The target was the helix-turn-helix type 11 domain-containing protein from Alphaproteobacteria.

Target sequence: MPYDRSAAISERHETLLELIESGGRSAAALAEAVGVSQPTINRDLSYLRKKGHAIKARRLPVGWAYELDGSKRSRSTAAGKRA

Starting nanobody binder, numbered sequentially rather than by an antibody scheme: EVQLVESGGGLVQPGGSLRLSCAASGFTISSYSMSWVRQAPGKGLEWIGRIALRGSTFYNPSLKSLVTISRDNSKNTLYLQMNSLRAEDTATYYCARFNPSLLKYGFNEILAIDYWGQGTTVTVSS

Predicted starting complex, target first:
């Protein structure tokens, strides 16, 4: 039934957001993890950005990696340090 | 340490309903995607469904009309509501934590689980 295919796409999108939240993954790594092509990942990322998710690409020595807005990590760097 | 403790299993009549609970400790349940998996006697693991980090739910298509997954973040507890139970639903039911960082060779609901509960047994007597 077409309904199950639509649910599978929604599940893939949620899984991608979870992977991207932990950071450090290229489009190739995301594609491998969820079992789709890189062009499919690129379309998924475009769709998720249009829906308002703060997905950023960051340059690493080995290429681009995706993350959710890293300002949360930056803002918390001083809190909880040993006194 | 991470612990998942299922409860609510037992004997139920065919056509009946049952709600399973899973009390989580050692982590905040709203920070992870959480799954239910079952294993009938003599059979392999069968994924039931998952509640994603952001609250969306996904179900095994063969079970989707019979089950509902929910959570109560204030109690750090995951739930599985089961309806219209039949003898074939007799199984051990496991609460599980989904960790997508374990995905390697394509998407797999079971291989991405990093912590399992002990399970609670549901018996549907015919």
């Amino acid at each position: 039934m077409p309904y199950d295919r639509s649910a599978a796409i929604s599940e893939r999108h949620e899984t991608l957001l979870e992977l991207i939240e932990s950071g450090g993954r290229s489009a190739a790594a995301l594609a491998e993890a969820v079992g789709v092509s890189q062009p499919t990942i690129n379309r998924d990322l475009s769709y998720l950005r249009k829906k308002g998710h703060a997905i950023k690409a960051r340059r690493l020595p080995v290429g681009w990696a995706y993350e959710l807005d890293g300002s949360k990590r930056s803002r918390s760097t001083a809190a909880g340090k040993r006194a | 340490e991470v612990q998942l403790v299922e409860s609510g299993g037992g004997l139920v009549q065919p056509g009946g309903s049952l709600r399973l609970s899973c009390a989580a400790s050692g982590f905040t349940i709203s920070s992870y995607s959480m799954s239910w998996v079952r294993q009938a006697p003599g059979k392999g693991l069968e994924w039931i469904g998952r509640i994603a980090l952001r609250g969306s739910t996904f179900y095994n298509p063969s079970l989707k009309s019979l089950v509902t997954i929910s959570r109560d973040n204030s109690k750090n507890t995951l739930y599985l509501q089961m309806n219209s139970l039949r003898a074939e639903d007799t199984a051990t039911y496991y609460c599980a934590r989904f960790n997508p960082s374990l995905l390697k060779y394509g998407f797999n609901e079971i291989l991405a689980i990093d912590y399992w509960g002990q399970g609670t047994t549901v018996t549907v007597s015919s």

All structures and binding effects described here were predicted by calculation, and none were measured.

## Candidate 1: position 58

The change p.Phe58Ile, in the binder's CDR2, was disfavored by the calculation relative to the starting design, which served as the first reference. It replaced a flat aromatic ring with a branched aliphatic side chain. Neither design could be placed reliably on the target, so no contact explained the result.

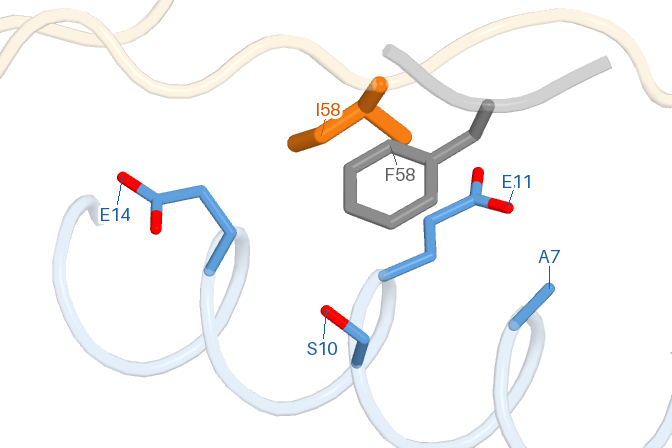
The p.Phe58Ile site with target Ala7, Ser10, Glu11 and Glu14; close-ups show the old side chain in gray, the new one in orange and target residues in blue. Only one of the repeated predictions is pictured each time, with dashes for its possible hydrogen bonds; only those that persist from model to model count as bonds in the text.

## Candidate 2: position 109

The calculation was essentially indifferent to p.Glu109Ser in CDR3. Exchanging a negative charge for a small hydroxyl side chain left the binding mode unresolved, and the change was not kept.

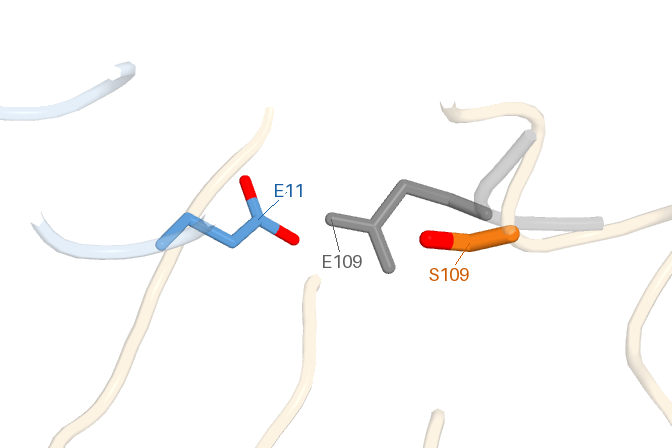
The p.Glu109Ser change beside target Glu11.

## Candidate 3: position 103

Also in CDR3, p.Leu103Ala was disfavored. Alanine removed most of a hydrophobic side chain, but without a dependable model of either complex, the cost could not be traced to an interaction.

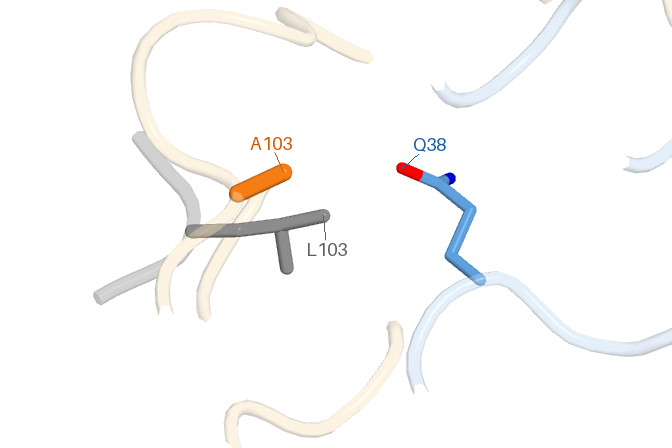
The p.Leu103Ala change with target Gln38, the old binder overlaid on the new pose.

## Candidate 4: positions 33 and 105

The calculation disfavored p.Ser33His/p.Tyr105Lys. The pair put an imidazole ring in CDR1 and traded an aromatic ring for a positive charge in CDR3. The binder's placement stayed uncertain, and the two effects could not be separated.

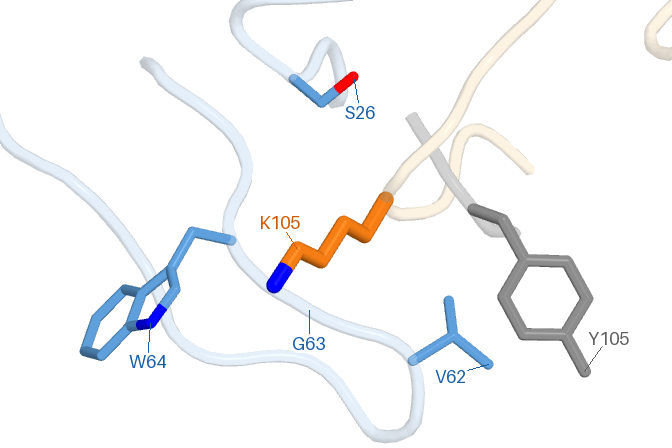
The p.Tyr105Lys change with target Ser26, Val62, Gly63 and Trp64, the old binder overlaid on the new pose.

## Candidate 5: positions 58 and 107

The combination p.Phe58Ile/p.Phe107Met was disfavored and yielded no reliable complex. It removed aromatic rings from both CDR2 and CDR3. Because Ile58 had already been disfavored alone, the result said little about the flexible methionine.

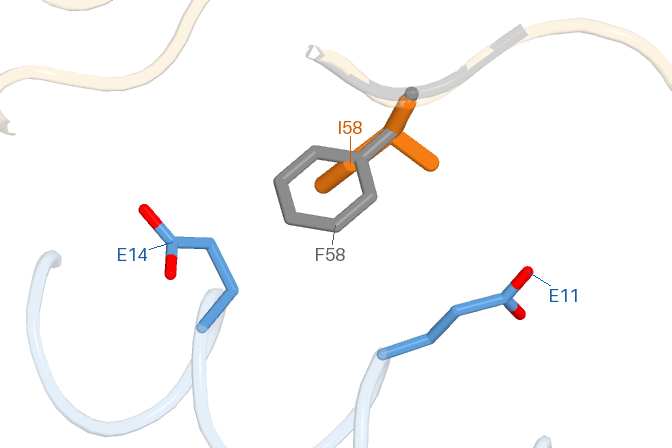
The p.Phe58Ile change with target Glu11 and Glu14, the old binder overlaid on the new pose.

## Candidate 6: position 58

With p.Phe58Arg, the calculation again favored the reference. Arginine can pair with acidic side chains, but the binder's position was too uncertain to establish any such pairing.

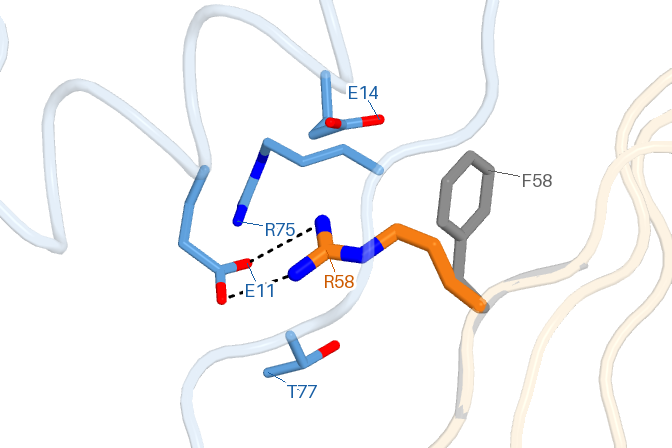
The p.Phe58Arg change with target Glu11, Glu14, Arg75 and Thr77, the old binder overlaid on the new pose.

## Candidate 7: position 58

The change p.Phe58Lys was likewise disfavored, with no trustworthy contacts to interpret. Together with the isoleucine and arginine results, it suggested that neither aliphatic bulk nor positive charge could stand in for this CDR2 ring.

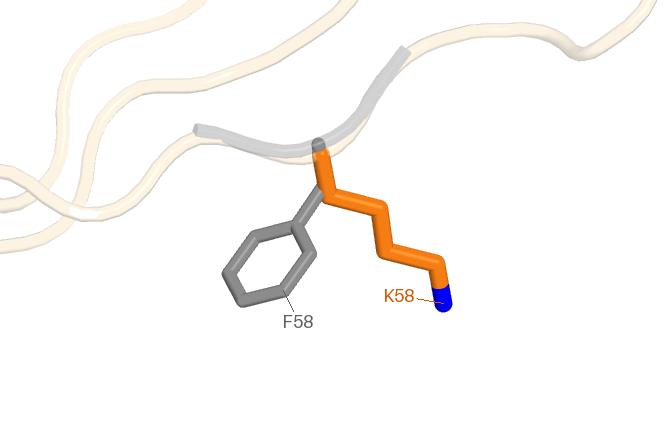
The p.Phe58Lys change, the old binder overlaid on the new pose, with no target residue near enough to draw.

## Candidate 8: positions 33 and 50

Introducing p.Ser33Asp/p.Arg50Trp gave a candidate that the calculation disfavored. CDR1 gained a negative charge, while CDR2 exchanged a positive one for a bulky indole. The interface remained undefined, and neither change could be singled out.

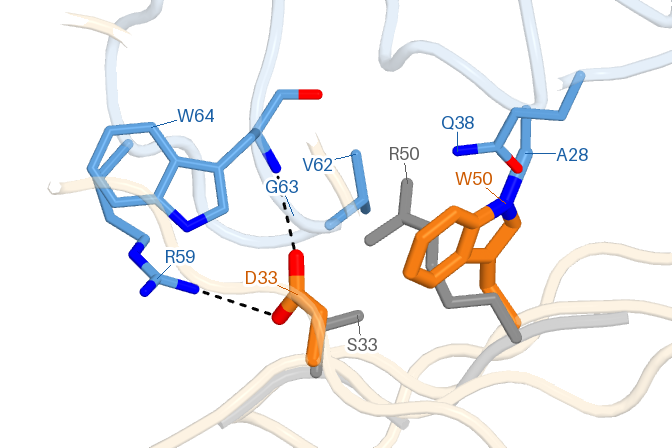
The p.Ser33Asp/p.Arg50Trp changes with target Ala28, Gln38, Arg59 and Trp64, the old binder overlaid on the new pose.

## Candidate 9: position 98

Near the start of CDR3, p.Phe98Lys was disfavored. A charged, flexible chain replaced a hydrophobic ring, but the models were too uncertain to show why this mattered. The starting design remained the reference.

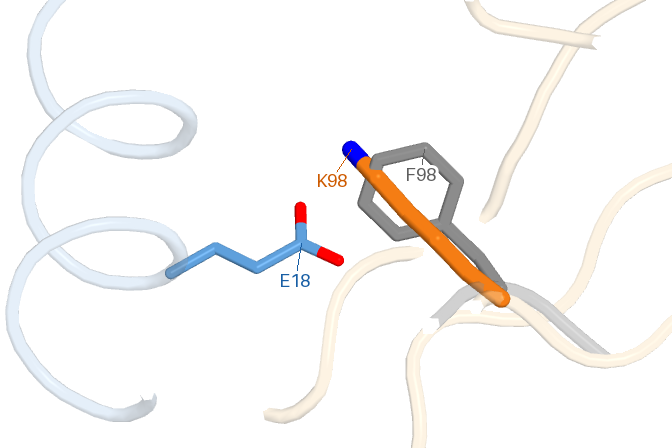
The p.Phe98Lys change with target Glu18, the old binder overlaid on the new pose.

## Candidate 10: position 107

The CDR3 change p.Phe107Ile was favored by the calculation and gave the new reference. With phenylalanine, the binder had lacked a well-defined placement. It now had one, in which Ile107 rested against target Arg12, Thr15 and Val34, all in helices. The smaller, branched side chain plausibly fitted the nonpolar surface offered by the valine, the threonine methyl group and the arginine's carbon chain.

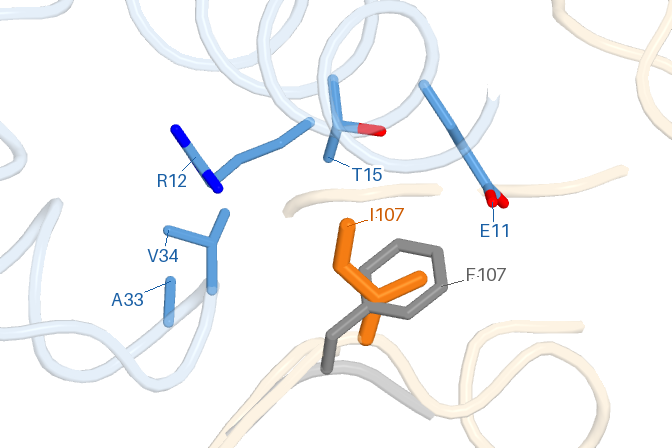
The p.Phe107Ile change among target Glu11, Arg12, Thr15, Ala33 and Val34.

## Candidate 11: positions 101 and 106

Against the Ile107 reference, p.Ser101Gln/p.Gly106His in CDR3 was disfavored. Binder Ser101 had hydrogen-bonded to target Arg25, and Gly106 had formed backbone-to-backbone hydrogen bonds with target Glu32 and Ala33. With both residues enlarged, the complex was no longer reliably predicted. Crowding of a closely apposed loop was a possible cause, although either change could have been responsible.

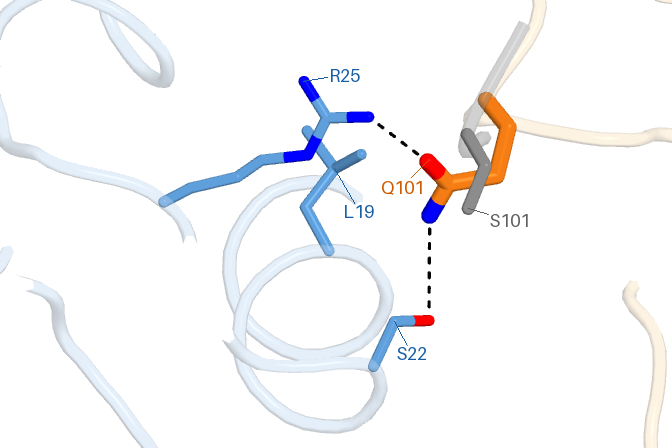
The p.Ser101Gln change with target Leu19, Ser22 and Arg25.

## Candidate 12: positions 53 and 58

The CDR2 pair p.Leu53Ile/p.Phe58Tyr was neither favored nor disfavored, and was not carried forward. Like leucine, Ile53 lay against target Glu18 and hydrogen-bonded to it through the backbone. Binder Phe58 had covered target Ser10, Glu11 and Glu14. Tyr58 kept the first two contacts and added hydrogen bonds to Ser10, including its backbone, while binder Arg50 gained packing against target Glu11. The ring therefore appeared to matter more than the hydroxyl group.

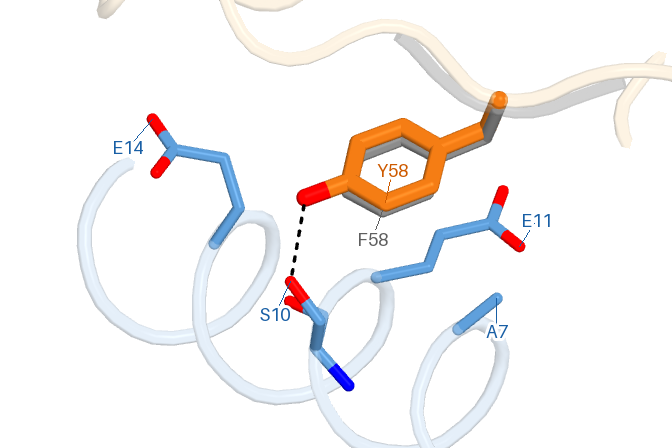
The p.Phe58Tyr change with target Ala7, Ser10, Glu11 and Glu14.

## Candidate 13: positions 53 and 105

The calculation favored p.Leu53Thr/p.Tyr105Gly, and both changes joined Ile107 in the reference. In CDR2, Thr53 preserved the packing and backbone hydrogen bond to target Glu18. In CDR3, Gly105 gave up the tyrosine's packing against target Glu32, but kept the bond between their backbones and added hydrogen bonding from its own backbone to that glutamate. Binder Arg50 also gained a salt bridge with target Glu18. Glycine's flexibility may have let the loop settle against the target, but neither change was tested alone.

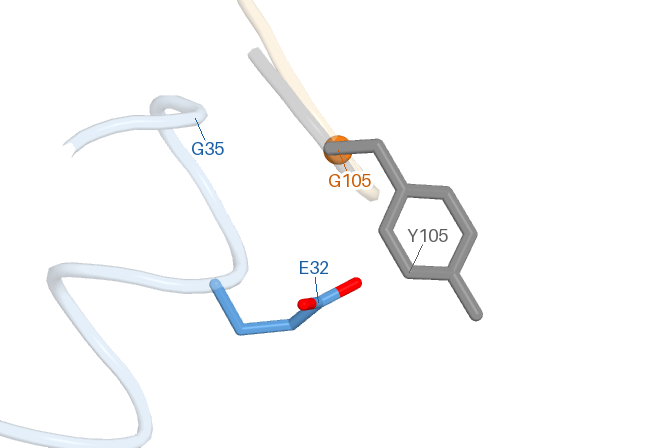
The p.Tyr105Gly change with target Glu32 and Gly35.

## Candidate 14: position 58

The change p.Phe58Asn was strongly disfavored. The binder's phenylalanine had lain across Ser10, Glu11 and Glu14 of a target helix, whereas the asparagine variant could not be positioned with confidence. A short polar amide presumably could not supply the broad packing face that phenylalanine and tyrosine shared.

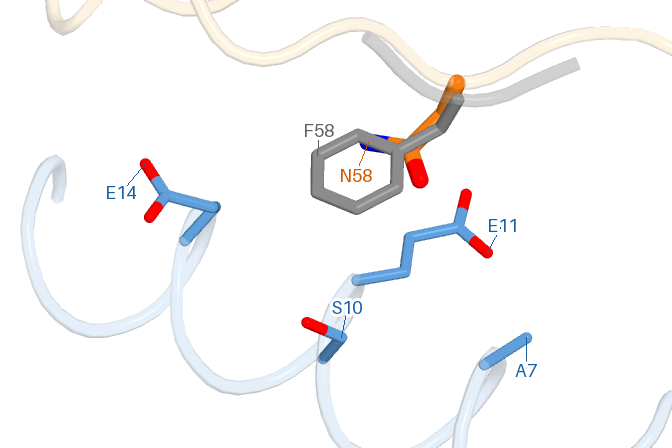
The p.Phe58Asn change with target Ala7, Ser10, Glu11 and Glu14.

## Candidate 15: position 50

In CDR2, p.Arg50Lys was favored and was carried into the reference. Arginine had formed salt bridges with target Glu11 and Glu18 and a hydrogen bond to target Thr15. Lysine retained only the Glu11 bridge and also packed against that residue. Its slimmer cationic end may have suited this acidic site better, but the contacts did not clearly explain an improvement that came with the loss of polar interactions.

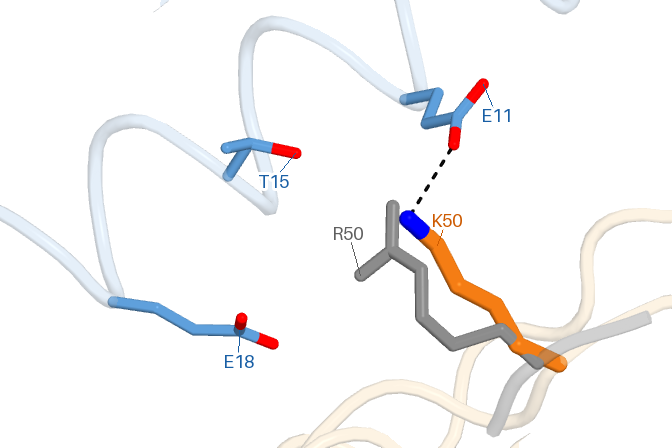
The p.Arg50Lys change with target Glu11, Thr15 and Glu18.

## Candidate 16: position 52

Relative to the Lys50 reference, p.Ala52His in CDR2 was disfavored. Histidine kept alanine's contact with target Glu14 and added a hydrogen bond to target Glu11, while binder Arg54 gained a salt bridge with Glu14. However, binder Lys50 lost its packing against Glu11, and binder Phe58 shifted from target Ser10 and Glu14 to Tyr3 and Ala7. The larger residue seemed to disturb its neighbors more than the new bonds could offset.

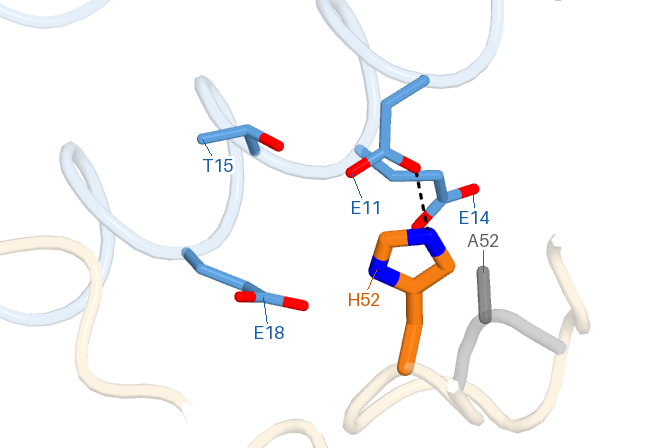
The p.Ala52His change with target Glu11, Glu14, Thr15 and Glu18.

## Candidate 17: position 104

The calculation disfavored p.Lys104Ser in CDR3. Lysine had only grazed target Glu32 and Ala33, whereas serine hydrogen-bonded to Glu32, so direct contacts did not account for the outcome. One possibility was that lysine contributed longer-range attraction to this glutamate-rich face.

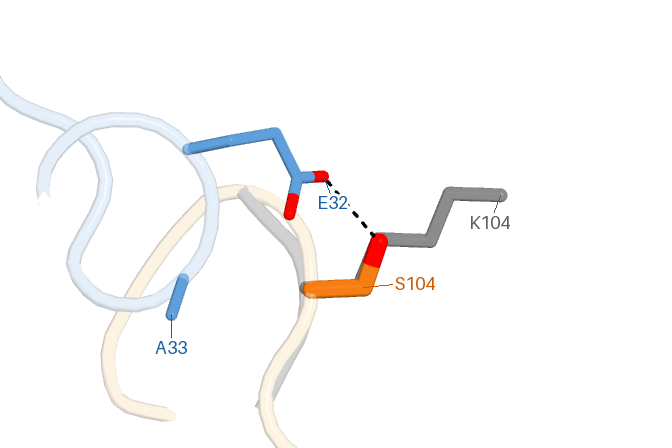
The p.Lys104Ser change with target Glu32 and Ala33.

## Candidate 18: positions 33 and 107

The pair p.Ser33Lys/p.Ile107Asn was heavily disfavored. In the reference, CDR1 Ser33 hydrogen-bonded to target Glu18, and CDR3 Ile107 nestled among target Glu11, Arg12, Thr15 and Val34. The candidate had no dependable binding mode. Lysine may have been too long for the serine's site, or asparagine too polar for the isoleucine's, and the pairing left this undecided.

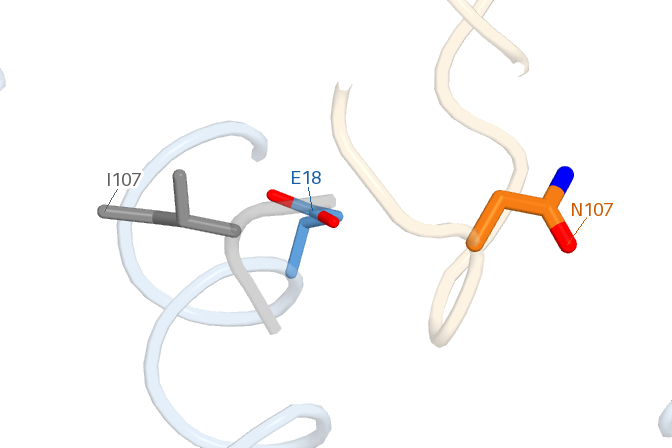
The p.Ile107Asn change with target Glu18, the old binder overlaid on the new pose.

## Candidate 19: position 106

The CDR3 change p.Gly106Asp was disfavored by a wide margin. Glycine's backbone had hydrogen-bonded to that of target Ala33. Aspartate lost this bond and made only glancing contact with target Glu32, Ala33, Val34 and Gly35. As may also have happened with histidine, the added side chain probably obstructed the close approach of the backbones, perhaps compounded here by repulsion from Glu32.

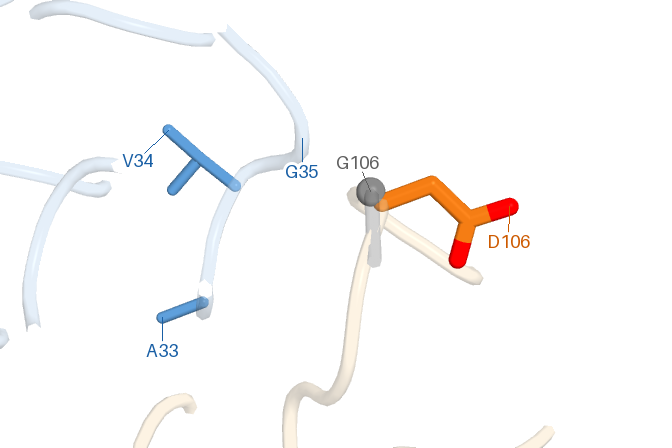
The p.Gly106Asp change with target Ala33, Val34 and Gly35.

## Final design and target preferences

Candidate 15 was the best design overall, carrying p.Arg50Lys/p.Leu53Thr/p.Tyr105Gly/p.Phe107Ile. The calculation strongly favored it over the starting design, and its interface was predicted with moderate confidence.

Final sequence: EVQLVESGGGLVQPGGSLRLSCAASGFTISSYSMSWVRQAPGKGLEWIGKIATRGSTFYNPSLKSLVTISRDNSKNTLYLQMNSLRAEDTATYYCARFNPSLLKGGINEILAIDYWGQGTTVTVSS

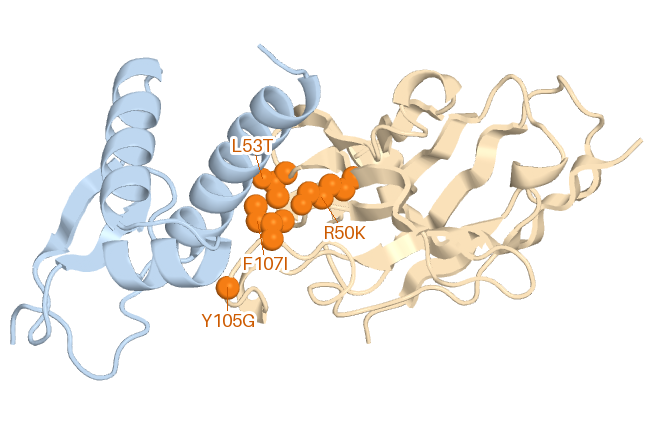
The whole final complex, with the target in pale blue, the binder in pale orange and side chains differing from the start as orange spheres.

Along the target helix bearing Glu11, Glu14 and Glu18, the predictions favored a binder with an aromatic ring at 58, lysine over arginine at 50 and small alanine over histidine at 52. Binder Ser33 and the backbone at 53 hydrogen-bonded to target Glu18, the latter with leucine, isoleucine or threonine alike. Binder Arg54, which was never varied, formed a salt bridge with target Glu21.

In CDR3, the predictions favored compact, hydrophobic isoleucine at 107 and a backbone bonded to target Glu32 and Ala33 through glycines at 105 and 106, although Gly105 was favored only in company with Thr53. They also supported keeping binder Phe98, Leu103 and Lys104. The changes to avoid, by the same calculations, were nonaromatic residues at 58, added bulk at 52 or 106, and lysine at 33 combined with asparagine at 107. An extra hydrogen bond was not in itself enough to improve predicted binding.